The binder covers a surface of GpW protein from Paracoccus chinensis that is part helix and part strand. The helical part runs from an acidic end to a largely nonpolar patch rich in alanine, and beside it lies a short strand whose backbone is available for pairing. The binder, a miniprotein of 93 residues, lays its second helix against the helical part and its second strand along the target's strand.

Target sequence: MALSYDEEVELRAAIPALRLAIVSGTLRVTYDGKTVEYRSIAEMKEALRYAEDTLGRPARPSAIRFTSSKGF

Starting binder sequence: SRLAAFKRRLEELAKEYPDNPIAAALIALEELMKEADGEGEFELTITAIDKKTGKKRTITIVLNKLSKKEMEEAVAVLNEVFGSNATFTAKPQ

This is the structural model for those sequences.
């Protein structure tokens, strides 16, 4: 799945925001008027891992380069 | 001092993330807060205009472990480094 420019910018900010919230022990982050309240620090760490994994994926053009191949 | 190191780090991150001052600021703040031992709790709001799209982006997060003095100084440095591209305000919780 390809990230839009706005999604990438948002994700690059969300990662350090989650890290700060984890360090401070707070369970709430508000981004552009949307508040996410987590049930636990463990849930925040899961969200952080997902965000980091998502940002670390190779870029995928919208075109045919990823046809039936095994990665890239 | 820690604030001088914080400012130097902010300037580096601003170059690394020229289009995302929110990310740059938050990375530097995380590093500052890891060494913090204060008692304050603050709601930080960051507002930035994306230069490529004109879109306004805002994040609000709670910070703790910083004294009032440290938070005020950090906000002043943030506004100094990013002043044309982002605004930083903090309120005591």

All structures and effects on binding described here come from computational prediction, and none has been measured in the laboratory. Each variant is compared with the parent, the best design up to that point, which at first is the starting design.

The first variant, N20→D, alters a binder loop residue whose amide forms a hydrogen bond with the backbone of target V9. Predicted affinity is essentially unchanged, and the parent stays. The aspartate gives up that bond and only grazes target R12, while binder R57 gains a salt bridge with target D32. The bond may be worth little, or the new charge pair may compensate for it.

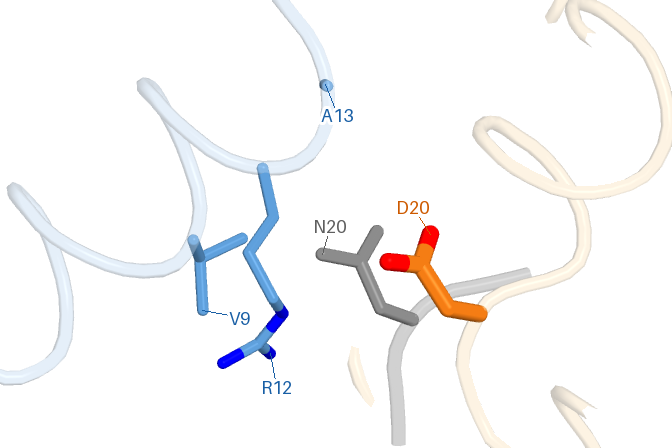
N20→D near target V9, R12 and A13, with the old side chain in gray, the new one in orange and the target's residues in blue. Throughout, dashed lines are the polar contacts of just the one model drawn; a bond that most other predictions lack is treated as absent in the text.

In the binder's second helix, E30 lies against target R19 and L20. The variant E30→A is predicted to bind far worse. Alanine still meets L20 but cannot reach R19, and binder L26 also loses touch with L20. A long acidic side chain probably suits this site because it covers the leucine while bringing negative charge near the arginine, although no salt bridge is modelled between them.

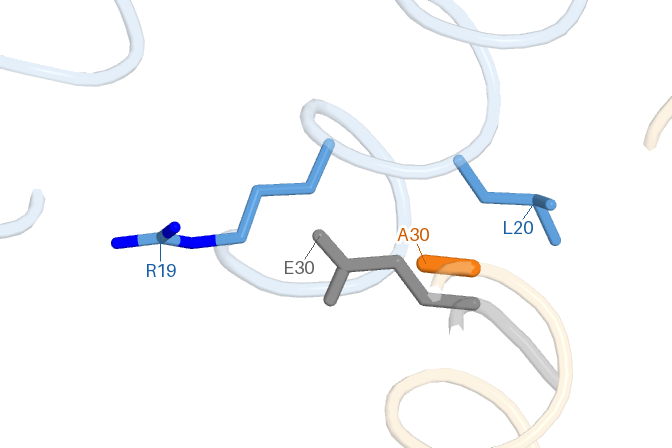
E30→A beside target R19 and L20.

One turn earlier, binder L26 rests on target P16, A17 and L20. With L26→E, predicted affinity is lower. The glutamate keeps P16 and L20 but exchanges A17 for R19, and binder N20 loses its hydrogen bond to target V9. Burying a carboxylate against a nonpolar patch is costly, and the nearby arginine apparently does not repay that cost.

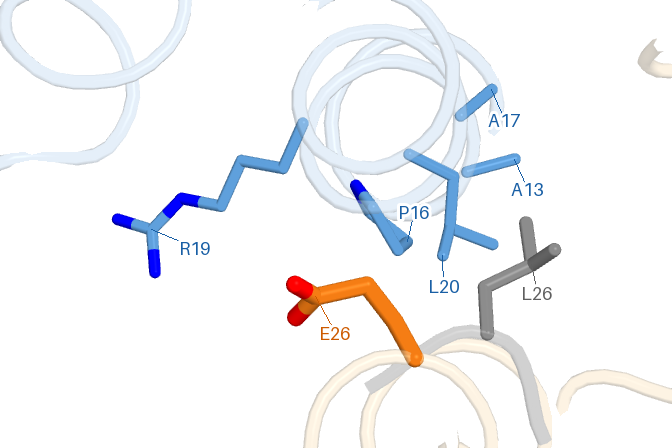
L26→E among target A13, P16, A17, R19 and L20.

The edit I27→T shortens the neighbouring binder residue, which leans on target P16. This variant is predicted to bind about as well as the parent and is not adopted. Threonine only brushes the proline, which suggests that close contact from position 27 contributes little.

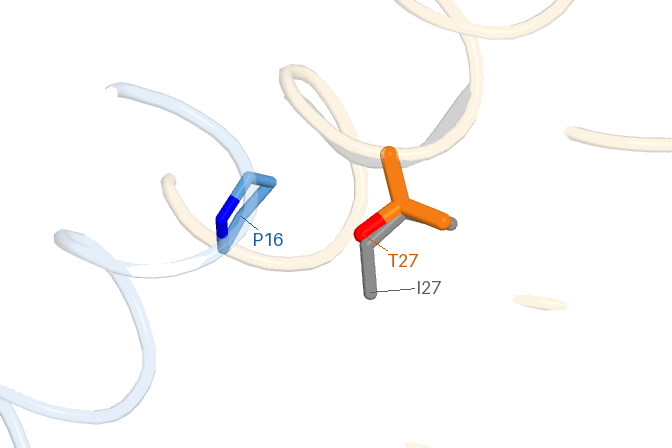
I27→T next to target P16.

E30→P returns to the binder glutamate that spans target R19 and L20. Predicted binding is worse. Like alanine, proline retains L20 and loses R19, which supports the inference that reaching the arginine matters. Proline also tends to disturb helices, and the contacts do not explain why its penalty is the smaller of the two.

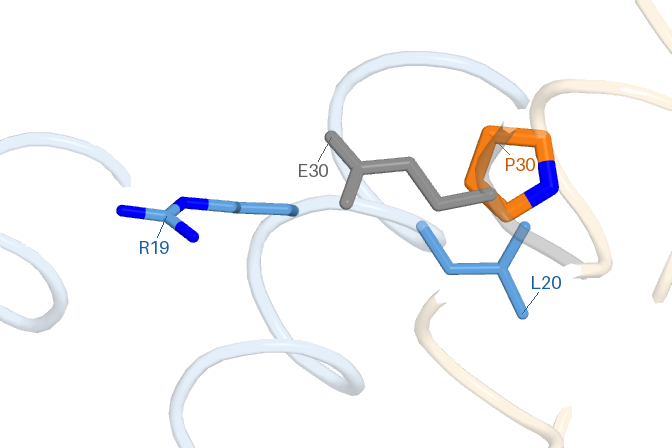
E30→P with target R19 and L20.

On the binder's second strand, T58 uses its backbone to hydrogen bond with target D32. The variant T58→V leaves predicted affinity about level, so threonine remains. Valine makes the same bonds, as expected for an interaction that belongs to the main chain. Both residues are branched at the beta carbon and suit a strand, and the hydroxyl appears dispensable.

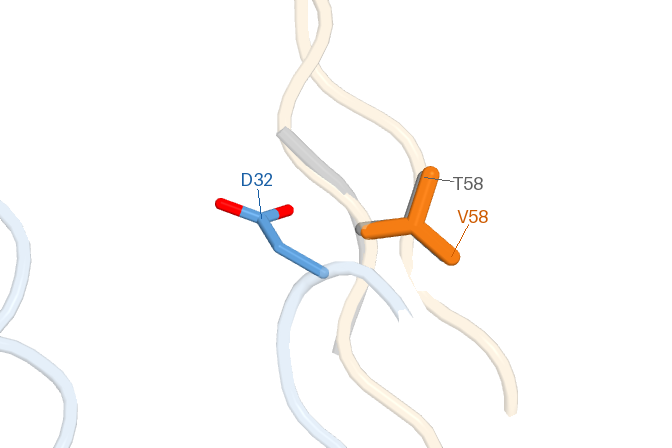
T58→V opposite target D32.

The adjacent binder residue, R57, forms a salt bridge with target D6 and lies over V9. When the edit R57→Q is made, predicted affinity is much lower. Glutamine makes only glancing contact with target V9, E10, A13, Y31 and D32, and the salt bridge disappears. Arginine probably fits because it supplies both a long aliphatic stem for the valine and a positive charge for the acidic surroundings.

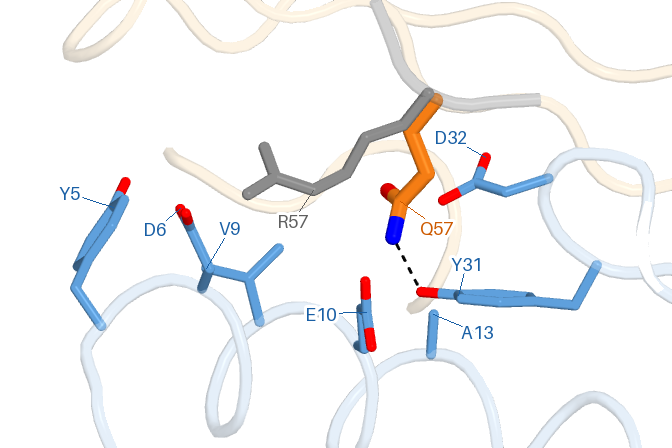
R57→Q amid target D6, V9, E10, A13, Y31 and D32.

L29→K places a charge in the binder's second helix, where the leucine has only marginal contact with target L20. The variant is predicted to bind far worse. The complex can no longer be modelled with confidence, so no new contacts can be assigned. Since the leucine offers the target so little, it may serve mainly to support the binder's own fold.

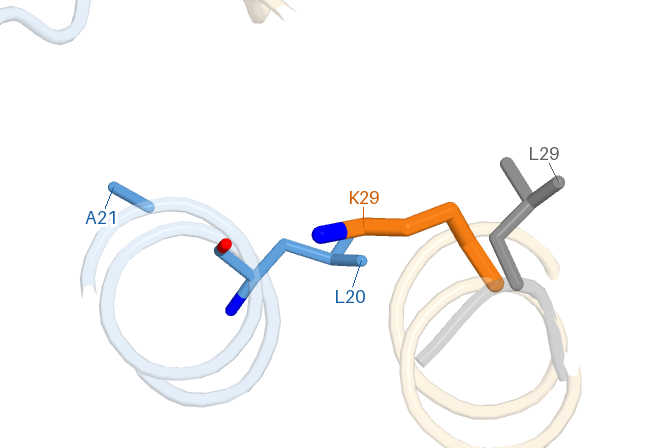
L29→K near target L20 and A21, with the variant superimposed on the parent's pose.

The variant E30→A + T58→K combines edits at the binder glutamate touching target R19 and L20 and the threonine paired with target D32. Its predicted affinity is far below the parent's. Alanine again loses R19, while lysine preserves the backbone bonds to D32 without adding a salt bridge. E30→A causes a large loss by itself and is enough to account for this one, so the lysine evidently offers no rescue, though its own effect is unresolved.

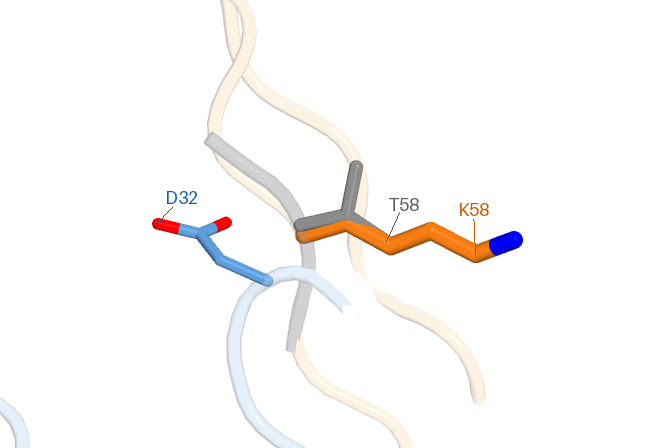
The T58→K edit of this pair, opposite target D32.

With L26→M, the binder leucine on target P16, A17 and L20 is exchanged for a flexible, unbranched nonpolar residue. This variant is predicted to bind worse. Methionine holds P16 and A17 but lets go of L20. Nonpolar character alone therefore seems insufficient, and the branched shape of leucine probably fits the patch more closely.

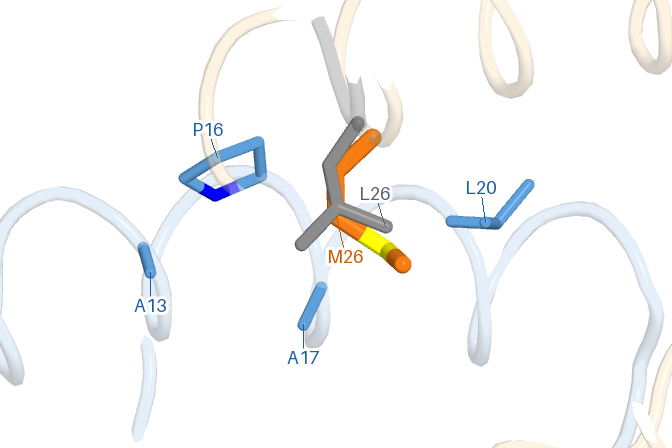
L26→M against target A13, P16, A17 and L20.

L26→F puts an aromatic ring in place of the same binder leucine, over target P16, A17 and L20. Predicted affinity is much lower, and no reliable arrangement of the two proteins emerges. The rigid ring may be too bulky for the space between the helices. Together with the glutamate and methionine results, this points to a site selective for both shape and chemistry.

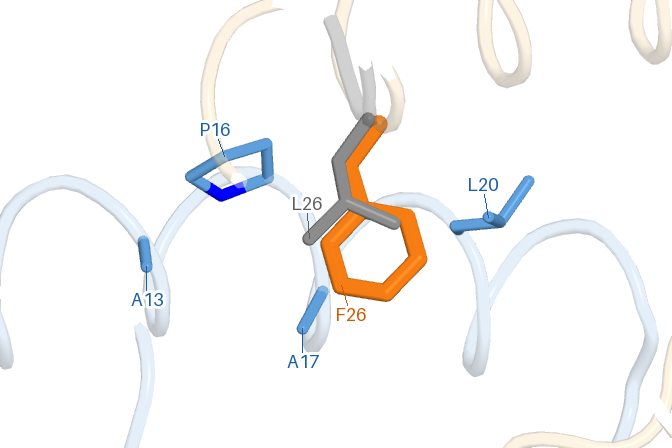
L26→F with target A13, P16, A17 and L20.

Binder L63 approaches target L20 from the second strand. For L63→N, the prediction shows no appreciable change in binding, and the parent is retained. Asparagine has no persistent contact with the target. The leucine's contribution appears expendable, perhaps because other binder residues already cover L20.

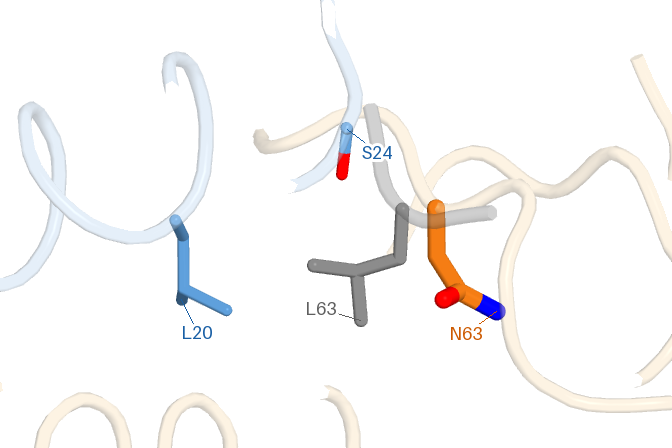
L63→N in the vicinity of target L20 and S24.

In the loop leading into that strand, binder T53 touches target Y5. The variant T53→R is predicted to bind better and becomes the parent. Arginine also lies against Y5, while binder D50 loses its hydrogen bond to the tyrosine and binder A23 withdraws from target R12 and A13. The contacts do not readily explain the gain. Arginine can stack on aromatic rings, and positive charge may be welcome near target D6, but both explanations are inferences.

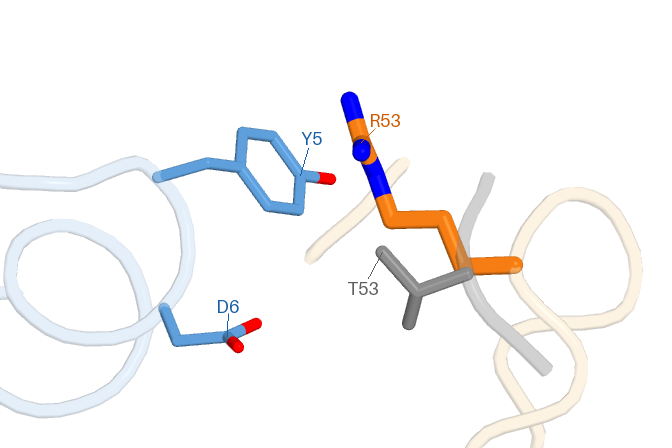
T53→R beside target Y5 and D6.

On this new background, L29→N makes a neutral polar replacement for the binder leucine that skims target L20. Predicted binding is far worse, and the model cannot place the binder with any certainty. The loss seen with lysine is thus unlikely to be a matter of charge alone. Either polar residue could weaken the nonpolar core behind the binding helix.

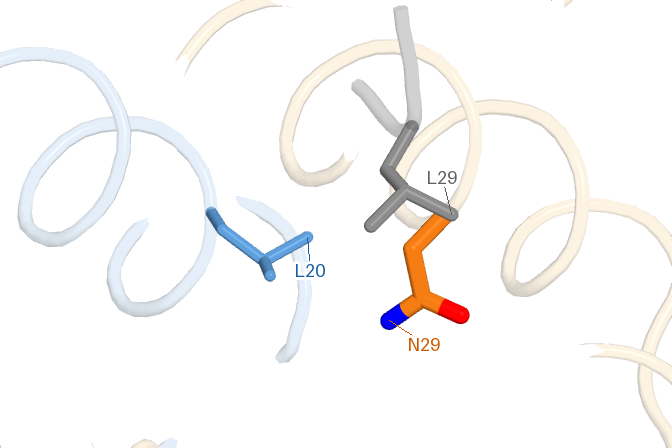
L29→N near target L20.

L29→P offers proline at that same binder position, on the fringe of target L20. Once more predicted affinity is much lower, with no dependable model of the complex. Proline lacks the backbone NH needed for helical hydrogen bonding and is smaller than leucine. All three replacements are consistent with L29 holding the helix in a shape that fits the target.

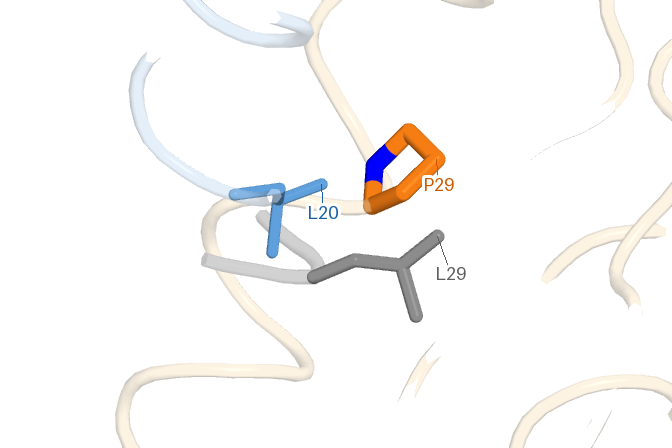
L29→P near target L20, with the variant superimposed on the parent's pose.

I61→L moves a branch point in a side chain on the binder's second strand, which in the current parent contacts target A17. Predicted affinity is higher, and the edit is carried forward with T53→R. Leucine reaches both A17 and L20. Elsewhere, binder D50 recovers its hydrogen bond to target Y5, although binder K55 loses a salt bridge with target D6. Branching farther from the backbone probably lets leucine fill the nonpolar patch more fully.

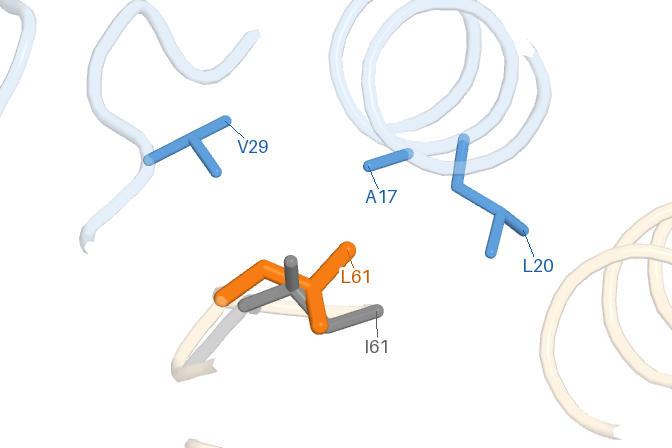
I61→L among target A17, L20 and V29.

The edit L10→A trims a residue in the binder's first helix that has no lasting contact with the target. The variant is predicted to bind worse. Alanine is likewise away from the interface, yet binder D50 loses its hold on target Y5. The effect is presumably indirect, perhaps arising from looser packing within the binder.

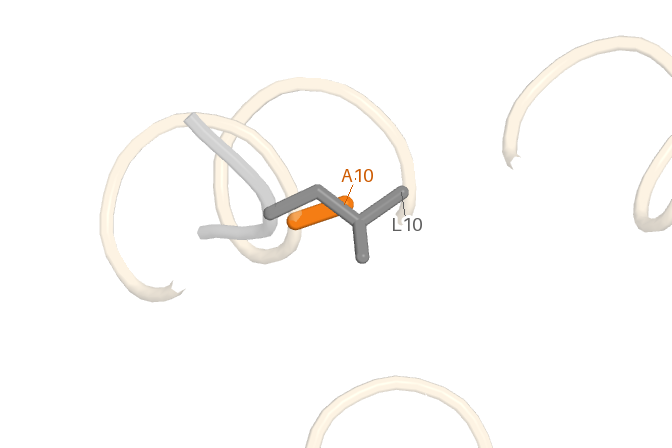
L10→A, with no target residue close enough to be drawn.

M33→A + N64→R alters two binder residues around the end of the target helix. M33 rests on target L20, and N64 touches and hydrogen bonds with target S24. The pair is predicted to bind better and passes into the parent. Alanine has only faint contact with target L20 and V23, whereas arginine keeps the bonds to S24, adds one to the backbone of target G25 and lies along target T26. Its reach to exposed backbone is a plausible source of the gain, but neither edit is tested alone, so the credit cannot be assigned.

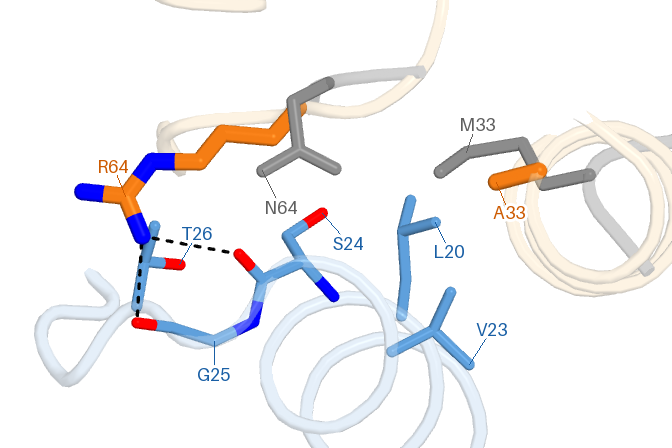
M33→A + N64→R around target L20, V23, S24, G25 and T26.

P92→K changes a residue in the binder's third strand that makes no stable contact with the target. Predicted affinity is about the same, and the edit is not kept. Lysine also stays clear of the target, as fits a position with little influence on the interface.

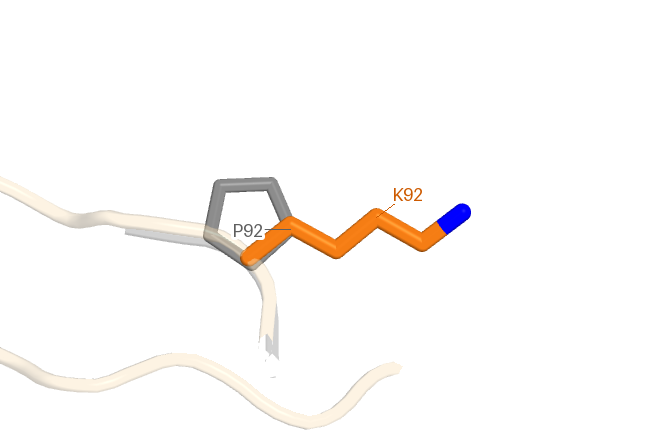
P92→K, which has no target residue near enough to show.

The best design overall therefore carries T53→R + I61→L + M33→A + N64→R. It is predicted to bind far better than the starting design, and its interface is modelled with confidence.

Final binder sequence: SRLAAFKRRLEELAKEYPDNPIAAALIALEELAKEADGEGEFELTITAIDKKRGKKRTITLVLRKLSKKEMEEAVAVLNEVFGSNATFTAKPQ

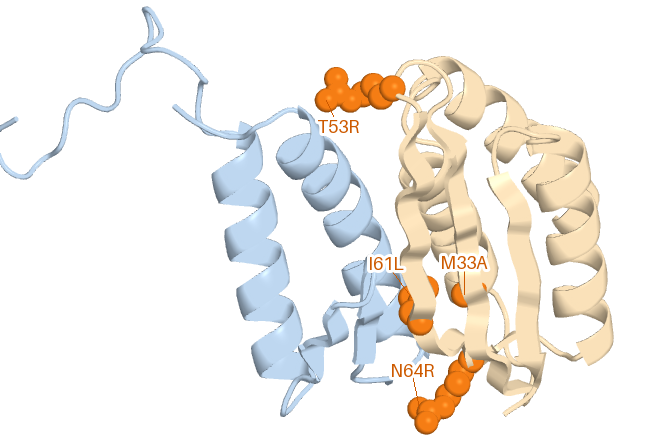
The whole final complex, with the target in pale blue, the binder in pale orange and the side chains that differ from the start as orange spheres.

The predictions favor a binder that covers target P16, A17 and L20 with closely fitting aliphatic side chains, with leucine preferred at binder positions 26 and 61. Beside this patch they favor glutamate at binder position 30, long enough to reach target R19. At the acidic end they favor arginine at binder position 57, paired with target D6, and at position 53, against target Y5. Binder residues 58 and 60 pair with target D32 and T30 through the backbone, and position 58 accepts threonine or valine. Arginine at binder position 64, reaching target S24 to T26, is favored in combination with alanine at 33.

The changes to avoid, by these predictions, are acidic, aromatic or unbranched replacements for binder L26, shortening E30, removing the charge of R57, and disturbing L10 or L29, which seem to support the interface from within the binder. Binder positions 20, 27, 63 and 92 tolerate the edits tried with little change in predicted affinity.